# Side-chain changes in a minibinder against 7,8-dihydroneopterin aldolase

The target is 7,8-dihydroneopterin aldolase from *Ostreococcus tauri*.

Target sequence: MSSCNSANKRGFFVVASATRRLRAMSARVPLRGIRALTRSLSSASASTSKPSPSDVIVMRDMEFFARHGALEPERALGQKFLVNVEIACDLRRVGVSDNLRDTIDYAQAWGIVREIVERGTTRTTIEAVAHETATTLLQTFDGAASVRVGIDKPHVAIEGGLRSLGVRIFRDRGDAGDGTVRRDA

Starting binder sequence: MSKEEKKELLKELMEFISNSFKDESEFLEDKFENGGDLGYALTKEDIEEFIKDTKLRIEYYEEILKEM

The predicted pose of the binder on its target:
Amino acid sequence: MSSCNSANKRGFFVVASATRRLRAMSARVPLRGIRALTRSLSSASASTSKPSPSDVIVMRDMEFFARHGALEPERALGQKFLVNVEIACDLRRVGVSDNLRDTIDYAQAWGIVREIVERGTTRTTIEAVAHETATTLLQTFDGAASVRVGIDKPHVAIEGGLRSLGVRIFRDRGDAGDGTVRRDA
Amino acid sequence: MSKEEKKELLKELMEFISNSFKDESEFLEDKFENGGDLGYALTKEDIEEFIKDTKLRIEYYEEILKEM
């Protein structure tokens, strides 16, 4: 048995720890390179006349420890946040080409979410965290037609019937430059 | 604030404190067991970060004590 390569035995079995022991990928992609890459991709996809895509990239049950919140115990002690993201994009081309330039690099997308939620500016509201997450994803990935972001506090500080508190937001390209009110009209 | 209201608020705070410890403990355990290049050894920076977080927690408990 090769002791140095025993990682090959069950390297991917860590699925059972995906909800708790997620080892963060080392996303070393410089932001400067990201913009150059997205310009190239956007020129390839910019002018389709088709409706918004039905396909989505799903990042489900991402967990972060952070201090977002209006309440002093939230800011002083911190808590877990549960984040879910769906990025609408056309996956038909990459399904044929098998070429990474034809899709969104969801490892990079995960890094953006982590940077904002875990390492970013502490926010008073999870609405602001969700908004920044959604708009940053749209601004980074030209192939993203829209983004849905959910953020939950599974351990709310408010007693009563609530077991968790959260928001679900939707943003598309019309929304990305201008903060849009989340409420239904 | 009535005595009943204070009792209920304290219960909610203690529940949040308990959950916060649990959440933080899970993330710290993962960091020390599965840390990248340093997963088998603690670094000075790891300990400094833990001290900083512990100080924030103590400061908050001291504020609670002032209100009692």

All structures and outcomes here are computed, and none comes from a binding measurement.

## 1. Positions 19, 23 and 30

The first mutant changes the binder's N to K at position 19, D to Y at 23 and D to Y at 30, all in helix 1. It is a poorer predicted binder than the starting design, which remains the template, meaning the best design so far.

In the template, D23 packs against target F65, forms a salt bridge with target K80, and hydrogen-bonds to the K80 backbone and target H155. Binder N19 also rests on H155, and D30 on target R21. Tyrosine lacks the compact carboxylate that suits the position 23 site, but the mutant has no reliable pose in which to check this explanation.

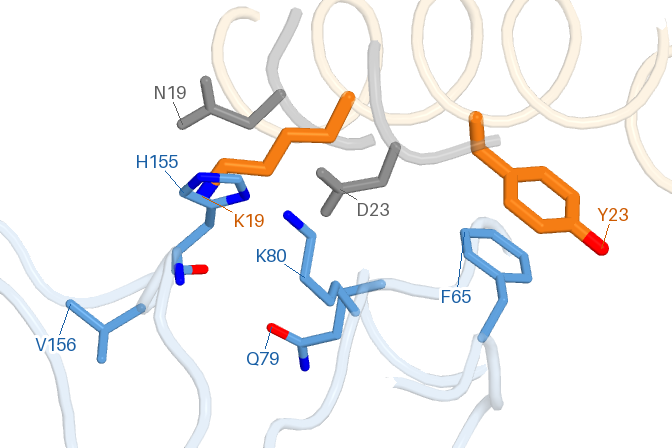
D to Y at 23 and N to K at 19, overlaid on the template's pose near target F65, K80 and H155, with old side chains gray, new ones orange and target residues blue. Each close-up shows one of several predicted models, with close polar atoms joined by dashes; the discussion ignores those that don't recur across predictions.

## 2. Positions 26, 33 and 53

Changing E to A at position 26, E to T at 33 and D to L at 53 is predicted to destabilize the complex.

Binder E26 forms a salt bridge with target K80, and D53, in helix 2, with target R67. E33 has no lasting contact. Removing the acidic partners of these basic residues may be why the mutant finds no convincing placement.

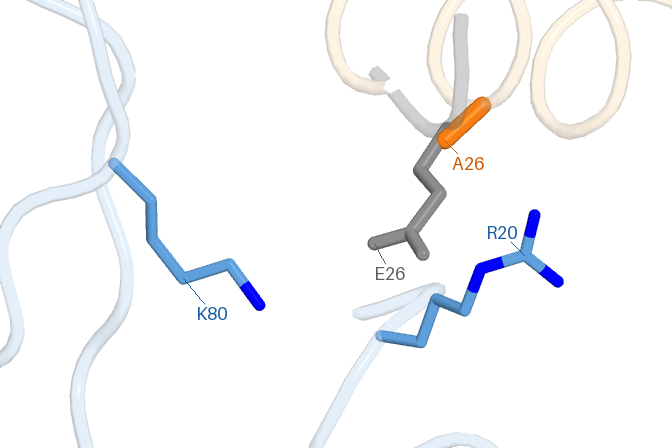
E to A at 26, overlaid on the template's pose beside target R20 and K80.

## 3. Positions 16, 56 and 57

With F to L at position 16, L to K at 56 and R to P at 57, the mutant is a poorer predicted binder.

Binder F16 lies across target P73, E74, L77, Q79 and A157. R57 also packs against L77, while L56 only grazes the target. Leucine offers less surface than the ring, and proline may disrupt helix 2. Either could account for the uncertain pose.

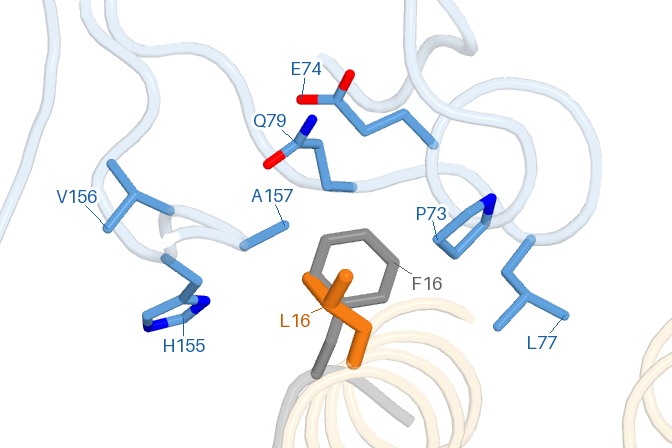
F to L at 16, overlaid on the template's pose among target P73, E74, L77 and Q79.

## 4. Positions 16, 20 and 27

This mutant carries F to D at position 16, S to Y at 20 and F to G at 27. The combination is predicted to destabilize the complex.

Binder S20 hydrogen-bonds to the backbone of target L77 and G78, a close approach that probably leaves little room for tyrosine. Glycine removes the ring that covers target E63, F64 and F65, and aspartate at 16 would bring negative charge near target E74. No dependable pose emerges to separate these effects.

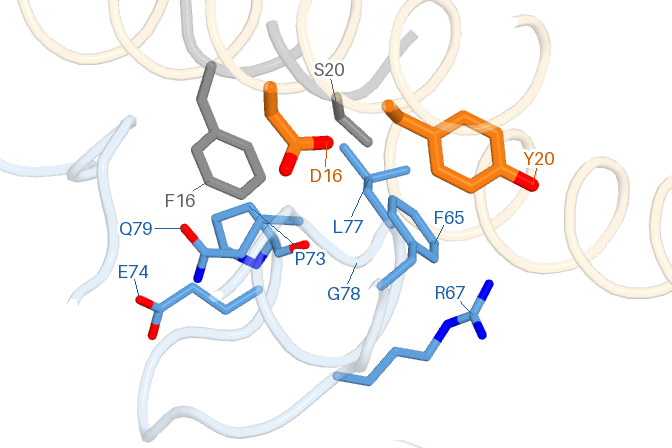
F to D at 16 and S to Y at 20, overlaid on the template's pose near target P73, L77 and G78.

## 5. Positions 19 and 26

N to S at position 19 and E to Q at 26 give a poorer predicted binder.

Serine shortens the side chain resting on target H155, and glutamine removes the charge paired with target K80. That such conservative changes leave the pose unresolved suggests a fragile starting interface.

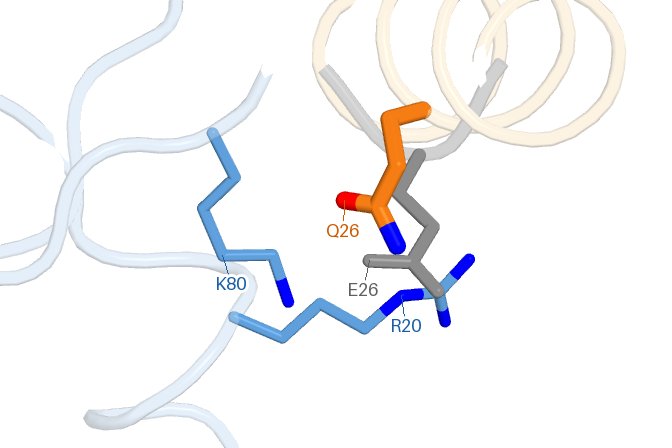
E to Q at 26, overlaid on the template's pose beside target R20 and K80.

## 6. Positions 17, 24 and 30

Here I becomes K at position 17, E becomes Y at 24 and D becomes N at 30. The mutant is a poorer predicted binder.

In the template, I17 brushes target L77, E24 packs against target F65 and D30 against target R21. Lysine beside a leucine may be unfavorable, as may a lost negative charge beside an arginine, but without a trustworthy pose the cause stays open.

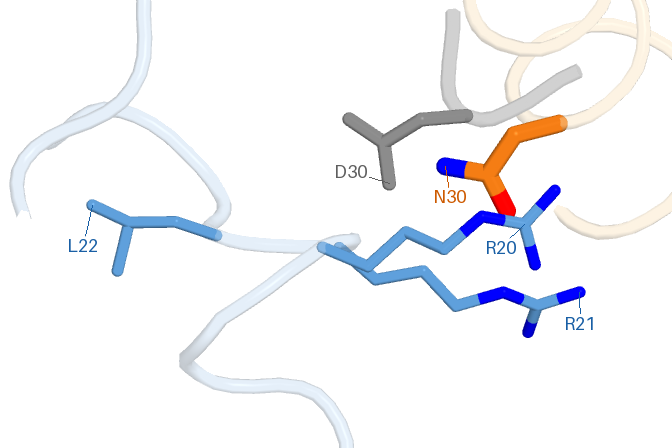
D to N at 30, overlaid on the template's pose near target R20, R21 and L22.

## 7. Positions 8, 23 and 35

Together, E to D at position 8, D to L at 23 and G to A at 35 are predicted to destabilize the complex.

Position 8 keeps its negative charge, which in the template lies near target E159, and G35, in the binder's loop, only skims target R23. The likelier cost is at binder position 23, where leucine cannot hydrogen-bond to target K80 or H155. The mutant has no well-defined pose.

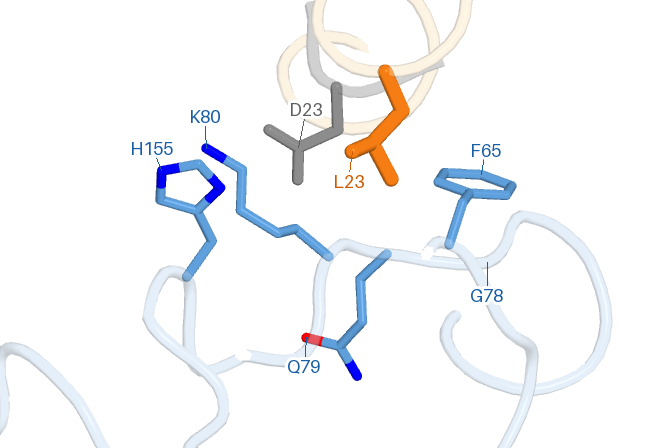
D to L at 23, overlaid on the template's pose among target F65, K80 and H155.

## 8. Positions 12 and 17

E to N at position 12 and I to L at 17 yield a better predicted binder, which becomes the template.

Binder E12 lies near the like charge of target E159, whereas neutral N12 lightly touches target A157. L17 grazes target L77 just as isoleucine does. Relief of repulsion is a plausible explanation, although the binder also adopts a different pose and neither change is tested alone.

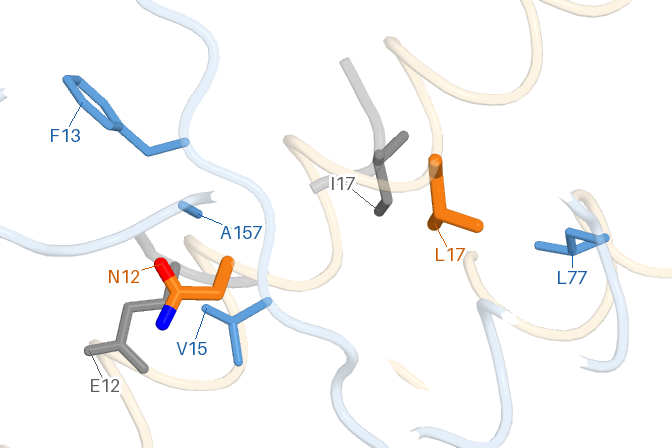
E to N at 12 and I to L at 17 near target A157 and L77, with the earlier binder overlaid on the new pose.

## 9. Positions 15, 24 and 38

The changes E to V at position 15, E to Q at 24 and L to S at 38 are predicted to stabilize the complex, and all are carried forward.

Valine gives position 15 a new nonpolar contact with target A157, and Q24 retains the packing on target F65. In the loop, S38 gives up leucine's packing on target W110 and its backbone hydrogen bond to target R114. As the pose shifts, the backbone of binder G39 bonds to target R119 and binder D53 reaches target L77. These gains apparently outweigh the losses.

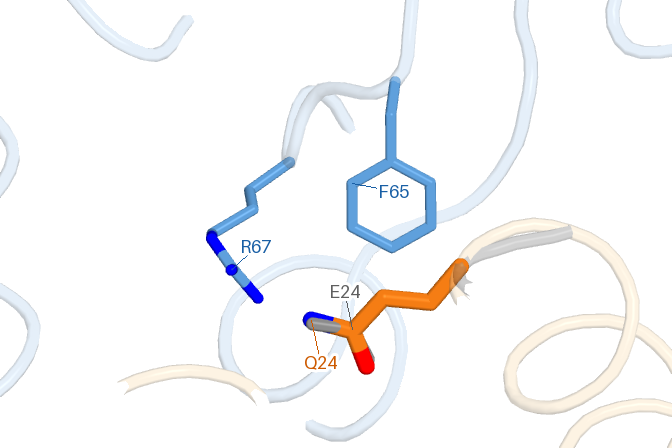
E to Q at 24 beside target F65 and R67, with the earlier binder overlaid on the new pose.

## 10. Positions 16 and 17

A mutant with F to Y at position 16 and L to N at 17 is a poorer predicted binder.

Y16 keeps target P73 and E74 but exchanges L77 and Q79 for L71, while N17 still only grazes L77. In the shifted pose, binder D53 and R57 also leave L77, and G39 loses its bond to target R119. Binder S20 gains contact with L77 and E26 pairs with target K80, seemingly without making up the loss. The added hydroxyl may be displacing the ring.

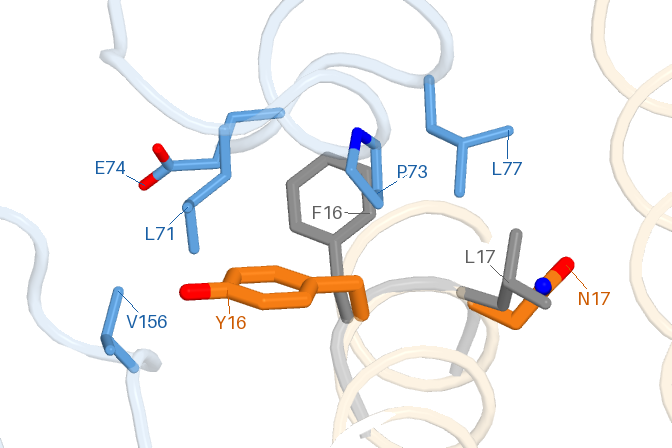
F to Y at 16 and L to N at 17 near target L71, P73 and L77, with the earlier binder overlaid on the new pose.

## 11. Positions 27, 39 and 56

F to H at position 27, G to D at 39 and L to T at 56 make a better predicted binder and a new template.

H27 keeps target F65 but loses phenylalanine's reach to E63, F64 and K80. D39 replaces the backbone bond to target R119 with a salt bridge to target R114, and T56 preserves packing on target L77. With a shift in pose, binder D23 meets target Q79 and E26 pairs with K80. The added charge pairs may offset the smaller ring.

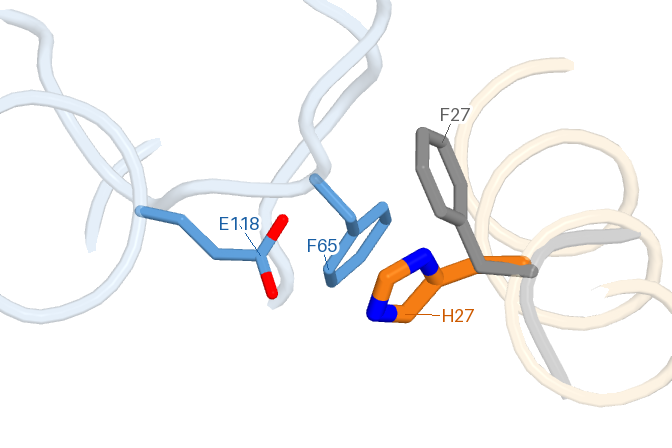
F to H at 27 near target F65 and E118, with the earlier binder overlaid on the new pose.

## 12. Positions 16 and 63

Replacing F with I at position 16 and E with K at 63 is predicted to destabilize the complex greatly.

Binder position 63 has no steady contact in either form, which directs suspicion to position 16. Isoleucine keeps target P73 and E74 and gains A157 but, like tyrosine, loses L77 and Q79. The pose shifts: binder S20 loses its bond to target G78, and D53 and R57 leave L77. New packing of binder L17 and S20 on L77, and a salt bridge from binder K31 to target E118, appear insufficient to compensate.

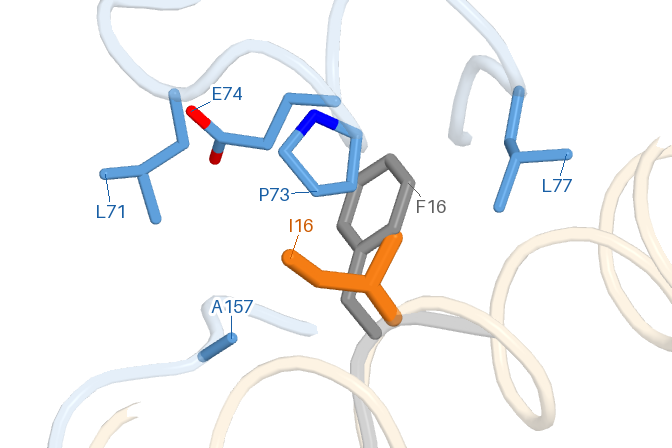
F to I at 16 among target P73, E74, L77 and A157, with the earlier binder overlaid on the new pose.

## 13. Positions 9, 27 and 49

This mutant combines L to A at position 9, H to F at 27 and E to Q at 49. It is a better predicted binder and becomes the template.

The restored phenylalanine again spans target E63, F64, F65 and K80, while position 9 stays clear of the target. Q49 loses glutamate's salt bridge with target R67. The pose shifts, and the contacts of binder D23, E26 and R57 with target Q79, K80 and L77, respectively, disappear. Broader packing at 27 is the likeliest gain, though it is not isolated.

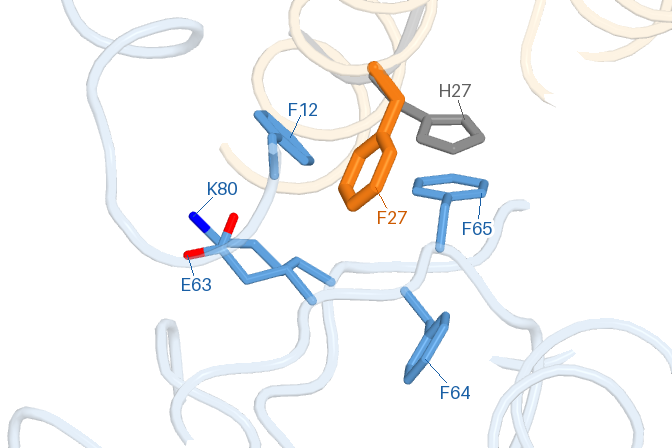
H to F at 27 against target E63, F64, F65 and K80, with the earlier binder overlaid on the new pose.

## 14. Positions 12, 21 and 27

With N to D at position 12, F to L at 21 and F to T at 27, the mutant is a far poorer predicted binder.

Binder N12 packs on target A157, and aspartate returns negative charge to a position that lay near target E159 in the starting pose. Threonine is probably too small to cover the strand around target F65. Binder F21 has no steady target contact but could support the fold. The mutant cannot be placed reliably.

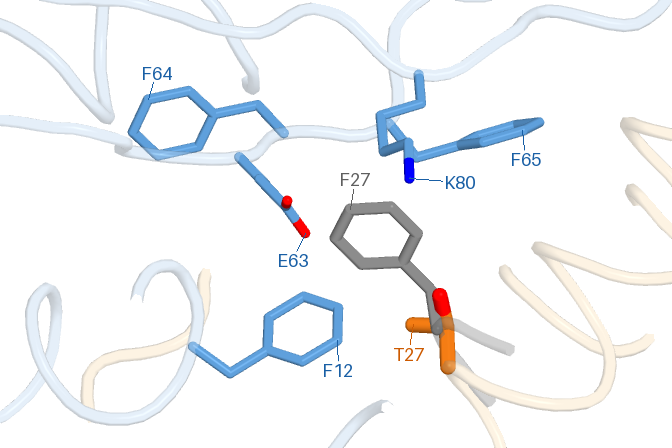
F to T at 27, overlaid on the template's pose near target E63, F64, F65 and K80.

## 15. Positions 20, 23 and 60

S to Y at position 20, D to Y at 23 and Y to L at 60 are predicted to destabilize the complex severely.

The tyrosines put bulky rings where small side chains hydrogen-bond to target G78, K80 and H155. Leucine at 60 removes the ring that packs on target P73 and L77. Crowding and lost packing could both contribute, and no credible pose remains.

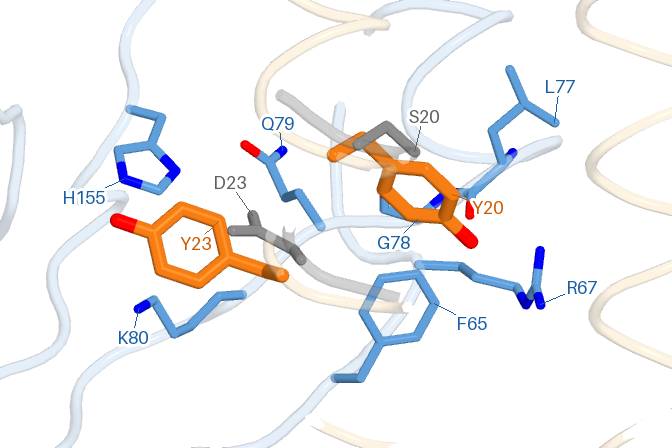
S to Y at 20 and D to Y at 23, overlaid on the template's pose near target G78, K80 and H155.

## 16. Positions 22 and 23

Changing K to I at position 22 and D to W at 23 gives a poorer predicted binder, so the template stands.

Position 22 has no lasting target contact before or after. W23 packs against target F65, Q79, K80 and P154 but forfeits aspartate's hydrogen bonds to the K80 backbone and H155. Binder N19 also leaves H155, while R57 regains target L77. A large ring can fit here, but its packing does not seem to replace the polar contacts.

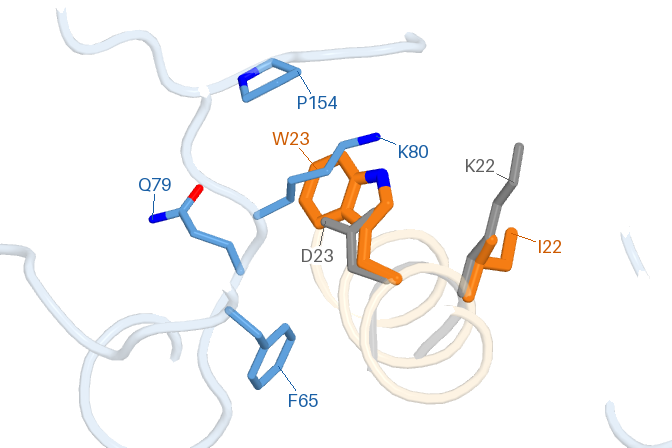
D to W at 23 and K to I at 22 near target F65, Q79, K80 and P154, with the earlier binder overlaid on the new pose.

## The resulting design

Mutant 13 is the best overall, incorporating the changes from mutants 8, 9 and 11, with position 27 returned to phenylalanine. It is a far better predicted binder than the starting design, and its interface is modelled with confidence.

Final binder sequence: MSKEEKKEALKNLMVFLSNSFKDQSEFLEDKFENGGDSDYALTKEDIEQFIKDTKTRIEYYEEILKEM

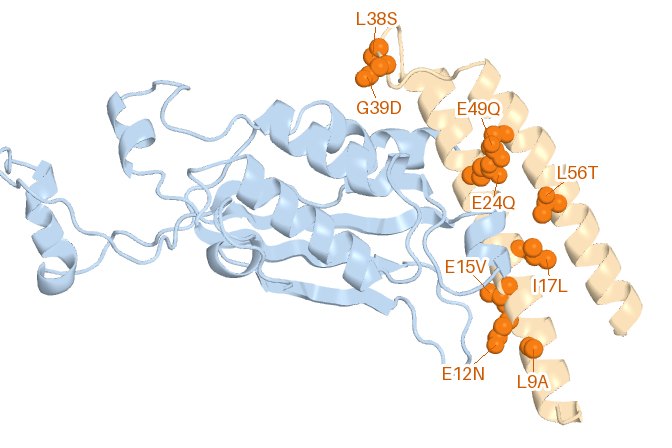
The final complex, with the target pale blue, the binder pale orange and side chains that differ from the start as orange spheres.

## What the predictions favor

Every mutant carries several changes, so these preferences are inferred from combinations.

On binder helix 1, the predictions favor phenylalanine at 16, against target P73, E74, L77 and Q79, and at 27, over the target strand from E63 to F65, where histidine is also tolerated. Between them, they favor small hydrogen-bonding side chains: S20 for the backbone of target G78, and D23 for the backbone of K80 and for H155. Neutral N12, N19 and Q24 pack on target A157, H155 and F65, respectively, and L13 on P73.

Elsewhere, binder D39 and D53 pair with target R114 and R67. On helix 2, D53, T56 and Y60 gather around target L77, with Y60 also covering P73.

The changes to avoid are replacing F16, even with tyrosine, placing a small nonaromatic residue at 27, putting bulky or nonpolar side chains at 23 or a large ring at 20, and probably keeping negative charge at 12.